Side-chain replacements in a nanobody against ribosomal protein bL21

The binder covers a surface of Campylobacter jejuni large ribosomal subunit protein bL21 that is built mainly from β-strands, with loops at its margin. Small hydrophobic patches lie there among acidic and basic side chains. The structures and binding changes described here are all computed from predicted interfaces, and none is measured.

Target sequence: MYAIIKHSGKQYKVSVGDELKLDHFEAESKASIEVSEVLAINDKELKVGAPFVAGAKVVLEVINHGKDKKVVIYKKRRRKDSKLKRGFRRQFTRVVVKDIKA

Starting nanobody (VHH): QVQLQESGGGLVQAGGSLRLSCAASGSIGYVIYDGWYRQAPGKQRELLASITSYGTTDYADSVKDRFTISRDNAKNTVYLQINSLKPEDTAVYYCNSRQLDEDRELEDYWGQGTQVTVSS

Computed backbone of the complex, before any changes:
Amino acid sequence: MYAIIKHSGKQYKVSVGDELKLDHFEAESKASIEVSEVLAINDKELKVGAPFVAGAKVVLEVINHGKDKKVVIYKKRRRKDSKLKRGFRRQFTRVVVKDIKA
Amino acid sequence: QVQLQESGGGLVQAGGSLRLSCAASGSIGYVIYDGWYRQAPGKQRELLASITSYGTTDYADSVKDRFTISRDNAKNTVYLQINSLKPEDTAVYYCNSRQLDEDRELEDYWGQGTQVTVSS
């Protein structure tokens, strides 16, 4: 069984026990999060939402938060070859899929 | 570390039933799900049934109407009731537990397996 969920404008194919890196959101470790934006569930047959599968939920538990590898951004100003290096790290929230309710 | 011990396997006639048990011991973490698998000689290990810490069950189509998974949280034990057994069900049956450990890392633990043999 798997589900396709929408969270923060992104889609994820998930099964129970999967670890995910979601875009950061405020939550404490061990918090349970219910995602109701379920686009599809494949249990014995595929159910596709319009846009969401009614009554479906995916339960996540927050593991922790972190930052991805630095993304170097090159600024091009008055000269094409001029560089301004800055480190930007995408923040994420690690979660585990605890349950899929259809 | 978590140790899983299967029991309840054995020799049974076709049409018979067995109850498999999987007892967990050691540094048990937060259980995400427990599952039962089987592997016949020369075949790949297949998932038969799973149960989440919320009690949600999922079954392979091949066993849906004959097998039942359950969990006793107080005993940290998972059961698989296997009914209407057929010779095709002959395999080694394994339990599995996917947990968050003390360091909040996801771990899979496996038992050693118990043999189920179905004779005609």
């Amino acid at each position: 069984m798997y589900a396709i969920i929408k969270h923060s404008g992104k889609q994820y194919k998930v099964s129970v026990g999967d670890e995910l890196k979601l875009d950061h959101f405020e939550a404490e470790s061990k918090a349970s999060i219910e995602v109701s934006e379920v686009l599809a569930i494949n249990d014995k047959e595929l159910k596709v939402g319009a846009p969401f599968v009614a009554g479906a939920k995916v339960v996540l538990e927050v593991i922790n938060h972190g930052k991805d590898k630095k993304v170097v951004i090159y600024k091009k100003r008055r000269r094409k070859d001029s560089k301004l290096k800055r480190g930007f790290r995408r923040q994420f929230t690690r979660v585990v899929v605890k349950d899929i309710k259809a | 570390q978590v140790q899983l011990q299967e029991s309840g396997g054995g020799l049974v006639q076709a049409g018979g039933s067995l109850r498999l048990s999987c007892a967990a011991s050691g540094s048990i973490g937060y259980v995400i799900y427990d599952g039962w698998y089987r592997q016949a000689p020369g075949k790949q290990r297949e998932l038969l049934a799973s149960i989440t810490s919320y009690g949600t069950t999922d079954y392979a189509d091949s066993v849906k109407d004959r097998f039942t998974i359950s969990r006793d949280n107080a005993k940290n034990t998972v059961y698989l009731q296997i009914n209407s057994l057929k010779p095709e069900d002959t395999a080694v049956y394994y339990c599995n537990s996917r947990q968050l450990d003390e360091d909040r890392e996801l771990e899979d633990y496996w038992g050693q397996g118990t043999q189920v043999t179905v004779s005609s």

Numbering is sequential along each chain and follows no antibody scheme. In the starting complex, the binder's CDR1 lies against target Val16, Gly17, Val96 and Lys98. CDR2 reaches target Met1, Val16, Val59, Lys98 and Asp99, while CDR3 spans target Gly17, Glu19, Lys30, Glu61, Ile63 and Val96. Every replacement is in the binder, and each mutant is made from and compared with the incumbent, the best design up to that point.

(1) Y54F improves predicted binding. Binder Tyr54, in CDR2, rests against target Val59, Lys98 and Asp99 and hydrogen-bonds to Lys98. Phenylalanine keeps the packing but, lacking the hydroxyl, loses the bond. The site therefore seems to value nonpolar contact more than a polar link that competes with water. This mutant becomes the incumbent.

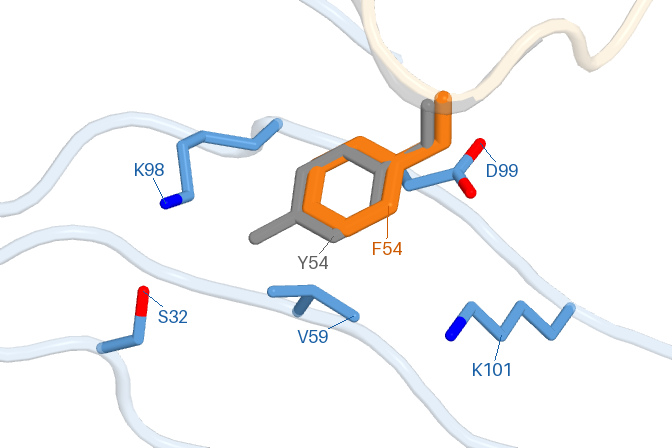
Y54F beside target Val59, Lys98 and Asp99, with the old side chain gray, the new one orange and target residues blue. In every panel, a dashed line is a polar contact in that particular model; the discussion ignores those that don't recur across predictions.

(2) With Y30E + Y33R + F54L, computed binding goes up. In CDR1, Glu30 turns the tyrosine's packing against target Lys98 into a salt bridge, although it sits near the acidic target Glu61. Arg33 keeps target Val16 but leaves Gly17, and the smaller Leu54 retains only target Asp99. Elsewhere, binder Glu105 pairs with target Arg94, and binder Thr52 loses its hydrogen bond to target Asp99. The new charge pairs may explain the gain, but no replacement is isolated. All three are carried forward.

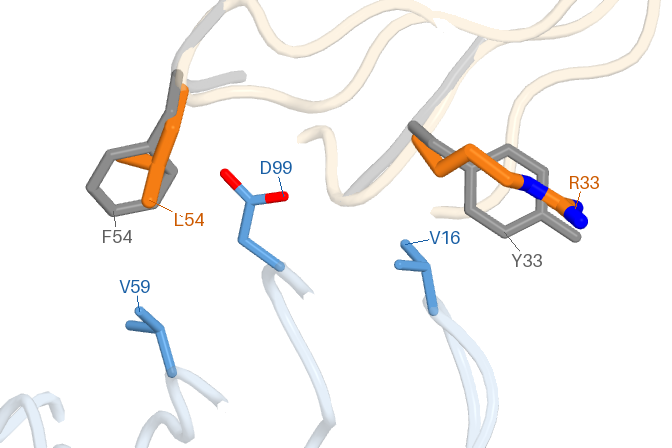
F54L and Y33R near target Val16, Val59 and Asp99, with the old binder laid onto the new pose.

(3) Y59K + D103S + E105Y reduces predicted binding. Binder positions 59 (CDR2) and 103 (CDR3) make no lasting contact with the target before or after. Tyr105, being uncharged, gives up the glutamate's salt bridge to target Arg94 and finds no other partner. That loss is a possible cause, though the other replacements may contribute. The incumbent stays.

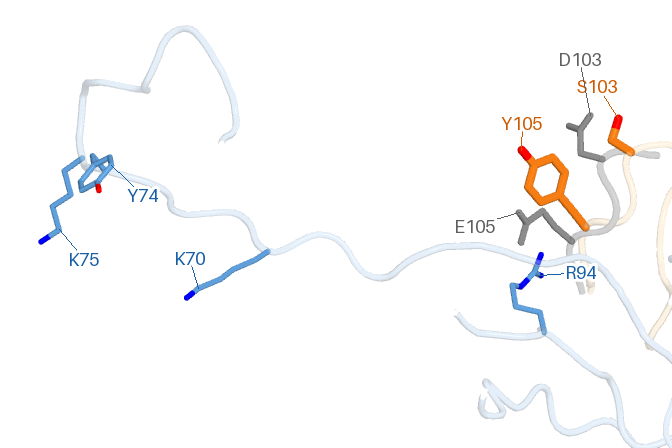
E105Y and D103S with target Lys70, Tyr74, Lys75 and Arg94.

(4) Predicted binding is improved by R104S + D108N, both in CDR3. Binder Arg104 lies against target Lys30 and Ile63, forms a salt bridge with Glu61 and hydrogen-bonds to the Val62 backbone. Ser104 trades all this for a hydrogen bond from its own backbone to target Arg94. Position 108 stays clear of the target throughout. Binder Glu30 gains a salt bridge to target Lys30 and binder Thr52 recovers its bond to target Asp99, while the bridge from binder Glu105 to target Arg94 disappears and so is evidently dispensable here. Removing a long cation may free the target lysine to pair with the glutamate, although D108N is not tested separately. This mutant is the new incumbent.

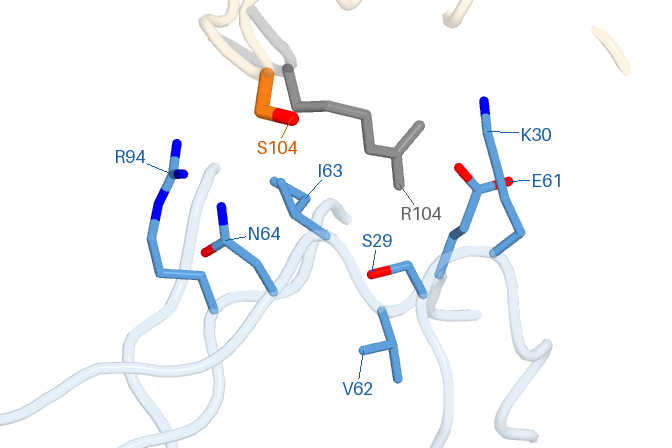
R104S among target Lys30, Glu61, Val62, Ile63 and Arg94.

(5) Computed binding falls sharply with Y59L + R98P, and the mutant cannot be placed reliably on the target. In the incumbent, binder Arg98 of CDR3 touches target Gly17 and hydrogen-bonds to its backbone, whereas binder Tyr59 has no persistent partner. Proline cannot donate a hydrogen bond and constrains the loop, making it the likelier cause. Neither replacement is kept.

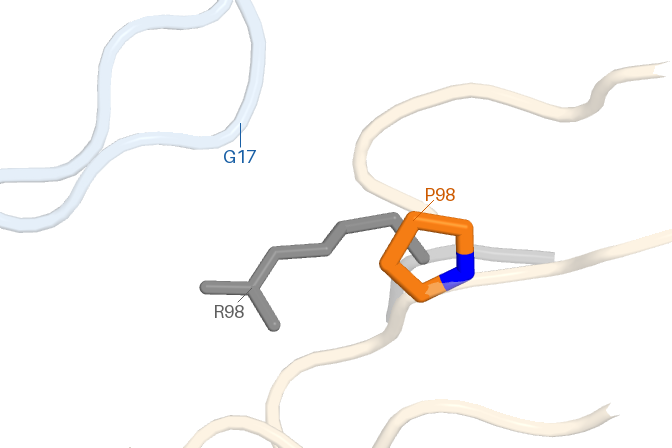
R98P beside target Gly17, with the mutant laid onto the incumbent's pose.

(6) T52N + L54E greatly reduces predicted binding and leaves the binding mode uncertain. Binder Thr52 normally contacts target Val16 and hydrogen-bonds to Asp99, while binder Leu54 lies against target Val59 and Asp99. Glutamate would bring negative charge to a valine and an aspartate, and asparagine lacks threonine's methyl group. Either could unsettle CDR2, and both are dropped.

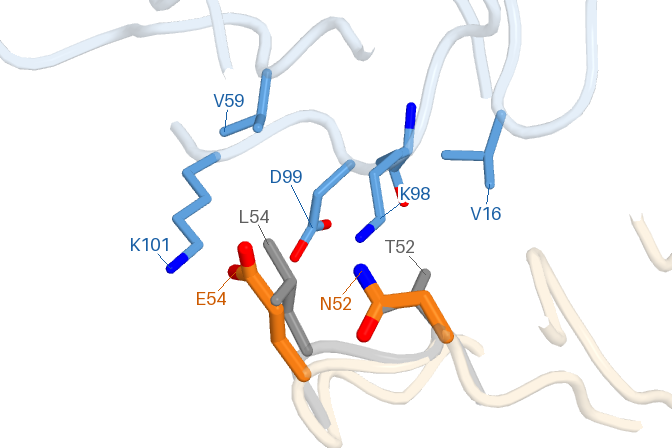
T52N and L54E near target Val16, Val59, Lys98 and Asp99, with the mutant laid onto the incumbent's pose.

(7) For S53T + Y59F + L106Y, computed binding goes far down, and no dependable complex emerges. Binder Ser53 only grazes target Lys98, but Leu106 of CDR3 sits against target Glu19 and Val96. A rigid, bulkier tyrosine may not fit that space, though the two conservative CDR2 replacements cannot be cleared. The incumbent is retained.

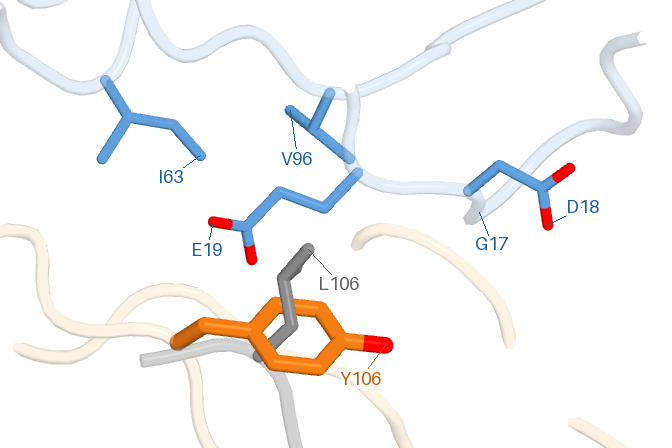
L106Y near target Gly17, Glu19, Ile63 and Val96.

(8) S53D + T56H brings a large reduction in predicted binding. Binder Asp53 gains a salt bridge to target Lys98, and His56 preserves the threonine's packing and hydrogen bond with target Asp99. However, binder Thr52 loses its hold on target Asp99, and binder Leu54 loses target Val59. The new charge pair apparently fails to repay the disturbance to the rest of CDR2, and the mutant is set aside.

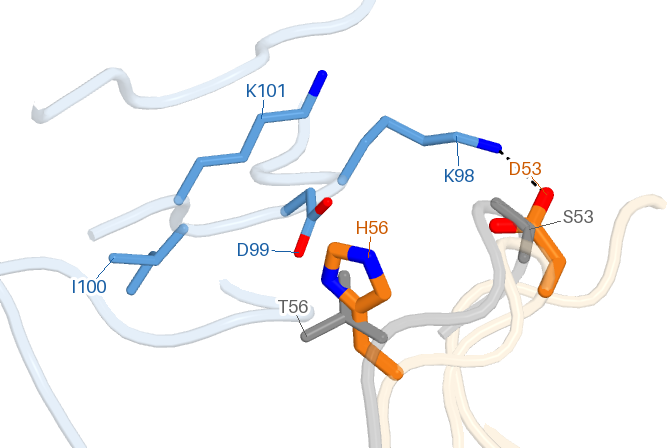
T56H and S53D with target Lys98, Asp99, Ile100 and Lys101.

(9) D58E leaves predicted binding essentially unchanged. The longer CDR2 side chain reaches target Met1, and binder Asp61 comes into contact with target Lys44. Like the aspartate, though, Glu58 sits near the negative charge of target Asp43. These peripheral contacts seem to add little, and the incumbent keeps Asp58.

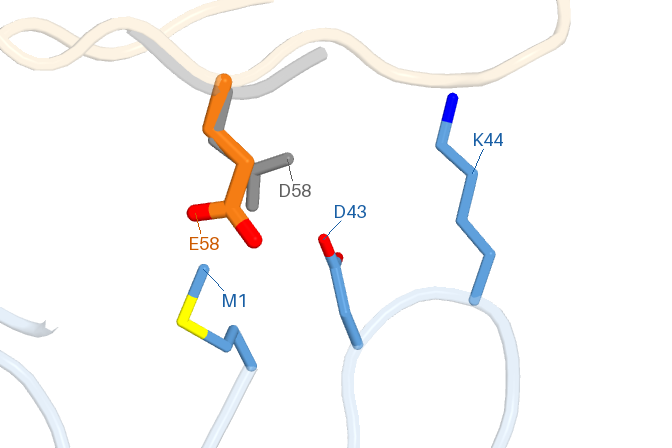
D58E near target Met1, Asp43 and Lys44.

(10) With Y59N, computed binding holds about level. Binder Tyr59 has no regular contact with the target, whereas Asn59 hydrogen-bonds through its backbone to target Lys44. An exposed bond to a flexible loop lysine may be worth little, and the tyrosine appears inessential. The replacement is not adopted.

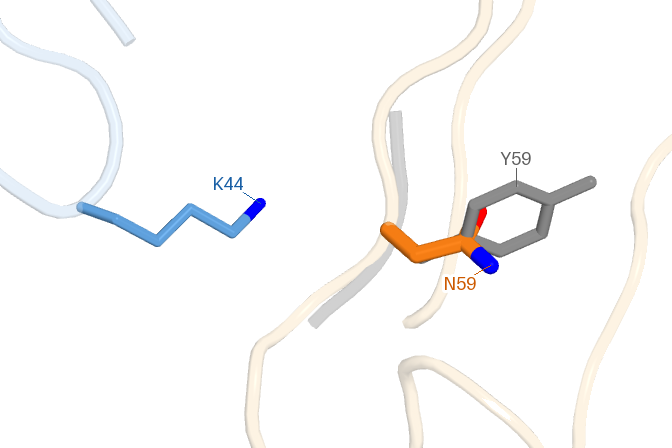
Y59N beside target Lys44.

(11) Predicted binding is reduced by R33F. Binder Arg33 contacts target Val16, and phenylalanine keeps that contact while adding Gly17, much as the original tyrosine did. The contacts do not explain the decline, but the result suggests that arginine suits this position better than an aromatic ring. Arg33 remains.

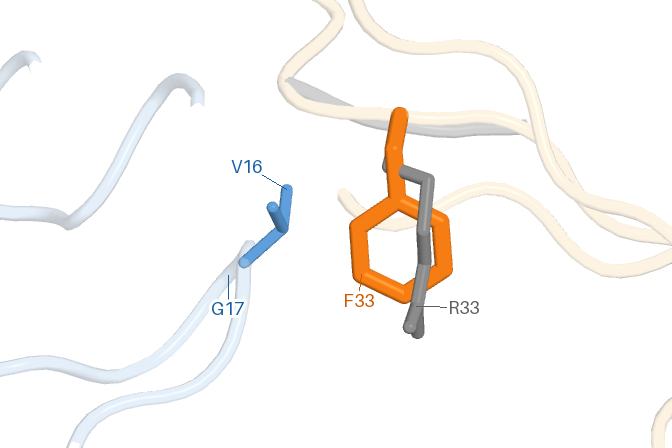
R33F with target Val16 and Gly17.

(12) E30R sends computed binding down. Binder Glu30 forms salt bridges with target Lys30 and Lys98 at the cost of lying near Glu61. Arginine reverses the pattern, pairing with target Glu61 but bringing positive charge close to both lysines. New packing against target Lys30, Lys98 (from binder Leu54) and Lys44 (from binder Asp61) does not compensate. The lysines appear to set the charge preference here, and Glu30 stays.

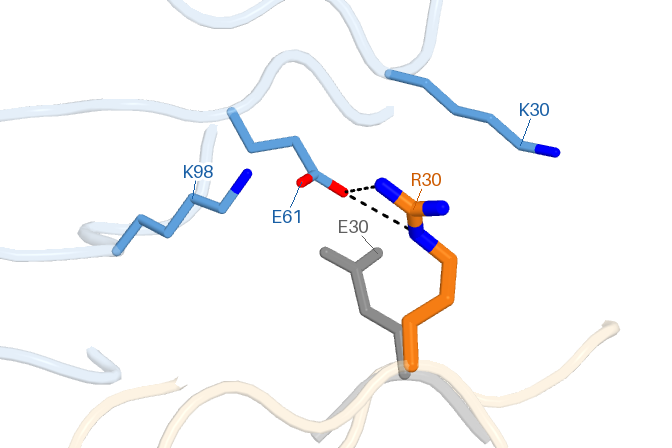
E30R among target Lys30, Glu61 and Lys98.

(13) E30D + I32E + D58L reduces predicted binding severely, with no trustworthy placement of the binder. Asp30 keeps the charge but has less reach toward the target lysines. Glu32 would put a carboxylate where the CDR1 isoleucine meets hydrophobic target Val96, and Leu58 removes the like charge near target Asp43. I32E looks the most disruptive chemically, but is not isolated. None is carried forward.

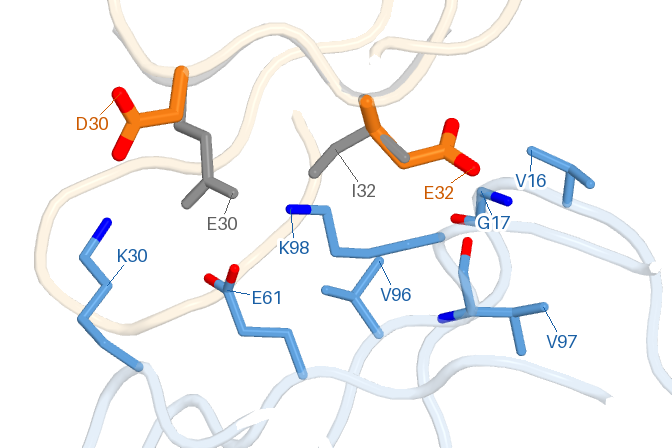
E30D and I32E near target Lys30, Glu61, Val96 and Lys98, with the mutant laid onto the incumbent's pose.

(14) Computed binding drops steeply for L54F + T56S + R98E, whose complex is too uncertain to read. Phe54 was accommodated in mutant 1, and Ser56 keeps a hydroxyl that could bond to target Asp99. Suspicion thus falls on binder Glu98, whose side chain cannot stand in for arginine as a hydrogen-bond donor to the target Gly17 backbone. The incumbent stands.

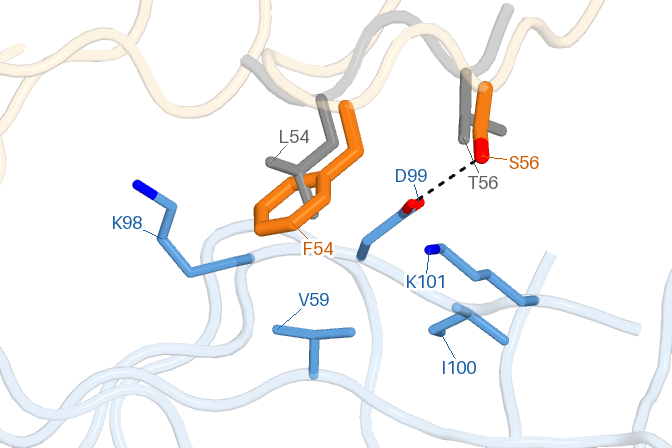
L54F and T56S near target Val59, Lys98 and Asp99.

(15) Under E30R + S104G, predicted binding is reduced. Binder Arg30 again exchanges the lysine salt bridges for one with target Glu61 and lies against the like-charged target Lys30. Gly104 preserves the backbone hydrogen bond to target Arg94, which needs no side chain. Given mutant 12, the charge reversal could account for the decline by itself. Both replacements are discarded.

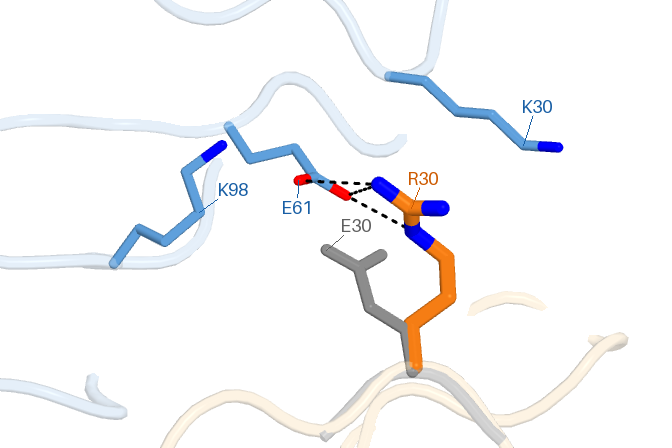
E30R with target Lys30, Glu61 and Lys98.

(16) S53T + D58F + L106R takes computed binding far down and yields no reliable pose. Binder Arg106 might pair with target Glu19, but would also set a charge against Val96, where leucine offers a nonpolar surface. Thr53 adds a branch within CDR2, and Phe58 adds a ring near target Asp43. Mutant 7 also alters positions 53 and 106, so their effects remain entangled. The incumbent is unaltered.

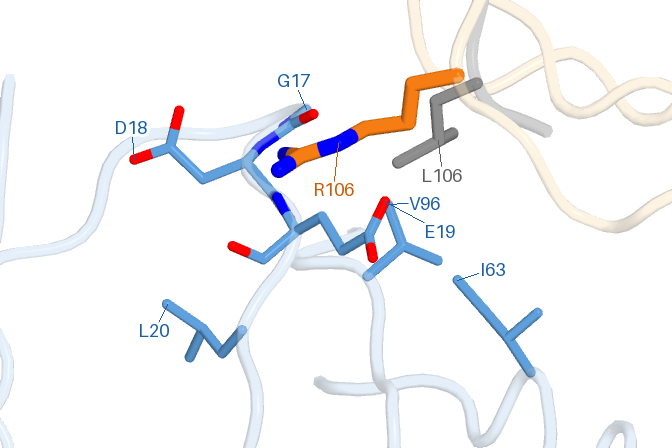
L106R near target Glu19, Ile63 and Val96, with the mutant laid onto the incumbent's pose.

(17) Predicted binding is much reduced by R98E + L100W + E105W, and the binder's position is left unresolved. Besides removing the arginine that bonds to target Gly17, this mutant puts large rings into CDR3, where binder Leu100 meets target Ile63 and binder Glu105 merely brushes target Arg94. Crowding may compound the lost hydrogen bond. The mutant is not retained.

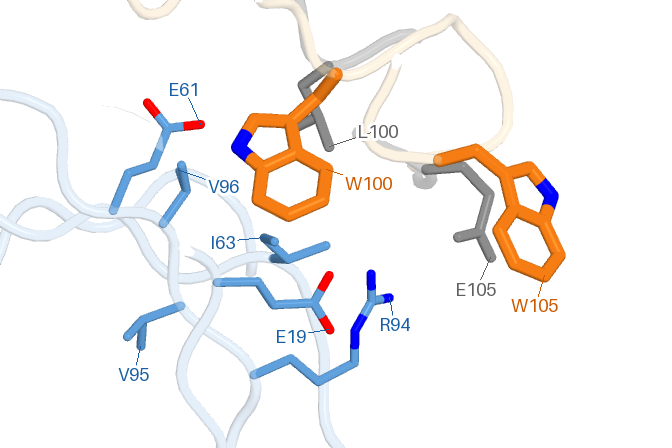
L100W and E105W near target Glu61, Ile63, Arg94 and Val96, with the mutant laid onto the incumbent's pose.

(18) With I32F + Y59T, computed binding goes down heavily, and no credible arrangement is found. Phenylalanine is hydrophobic like binder Ile32, but may be the wrong shape to sit against target Val96. Because position 59 tolerates asparagine in mutant 10, I32F is the stronger suspect, though threonine is untested alone. The incumbent is kept.

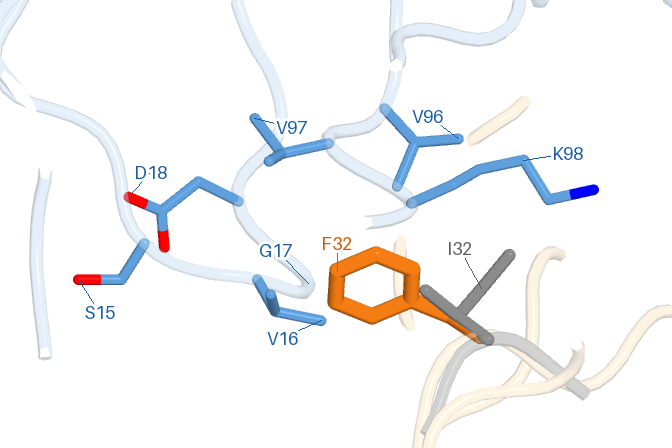
I32F near target Val16, Gly17, Val96 and Lys98, with the mutant laid onto the incumbent's pose.

The best design overall is mutant 4, which differs from the start by Y30E + Y33R + Y54L + R104S + D108N. Its predicted binding is greatly improved over the start, and its interface is modelled with confidence.

Final sequence: QVQLQESGGGLVQAGGSLRLSCAASGSIGEVIRDGWYRQAPGKQRELLASITSLGTTDYADSVKDRFTISRDNAKNTVYLQINSLKPEDTAVYYCNSRQLDEDSELENYWGQGTQVTVSS

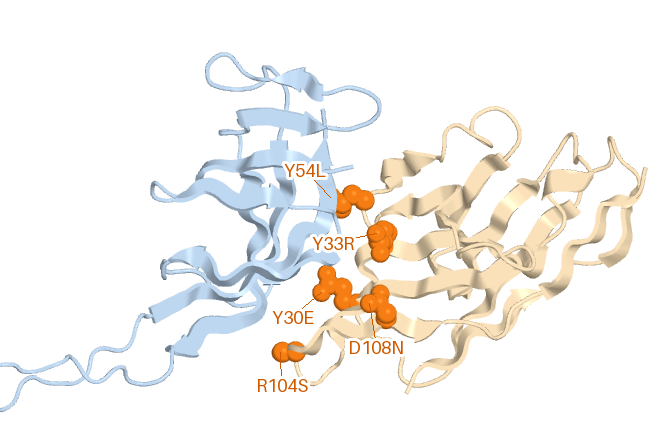
The final complex, with the target pale blue, the binder pale orange and side chains that differ from the start as orange spheres.

On this target, the predictions favor glutamate at binder position 30, within reach of target Lys30 and Lys98, and arginine over phenylalanine at 33, beside target Val16. In CDR2 they favor a nonpolar residue at 54 against target Val59, flanked by threonines at 52 and 56 that hydrogen-bond to target Asp99. In CDR3 they favor a small residue at 104, whose backbone bonds to target Arg94, and arginine at 98 for the target Gly17 backbone. Aliphatic binder side chains complete the interface, with Ile32 and Leu106 on target Val96 and Leu100 on target Ile63. Support for positions 32, 52, 56, 98, 100, 104 and 106 comes only from combined replacements and is correspondingly less certain.

The predictions disfavor positive charge at binder position 30 and, more tentatively, charged or bulky aromatic residues at the aliphatic positions and loss of binder Arg98. Extra contacts from binder positions 58 and 59 to the target's loops bring no clear predicted gain, and a new salt bridge appears not to pay when it comes at the expense of CDR2's grip on target Val59 and Asp99.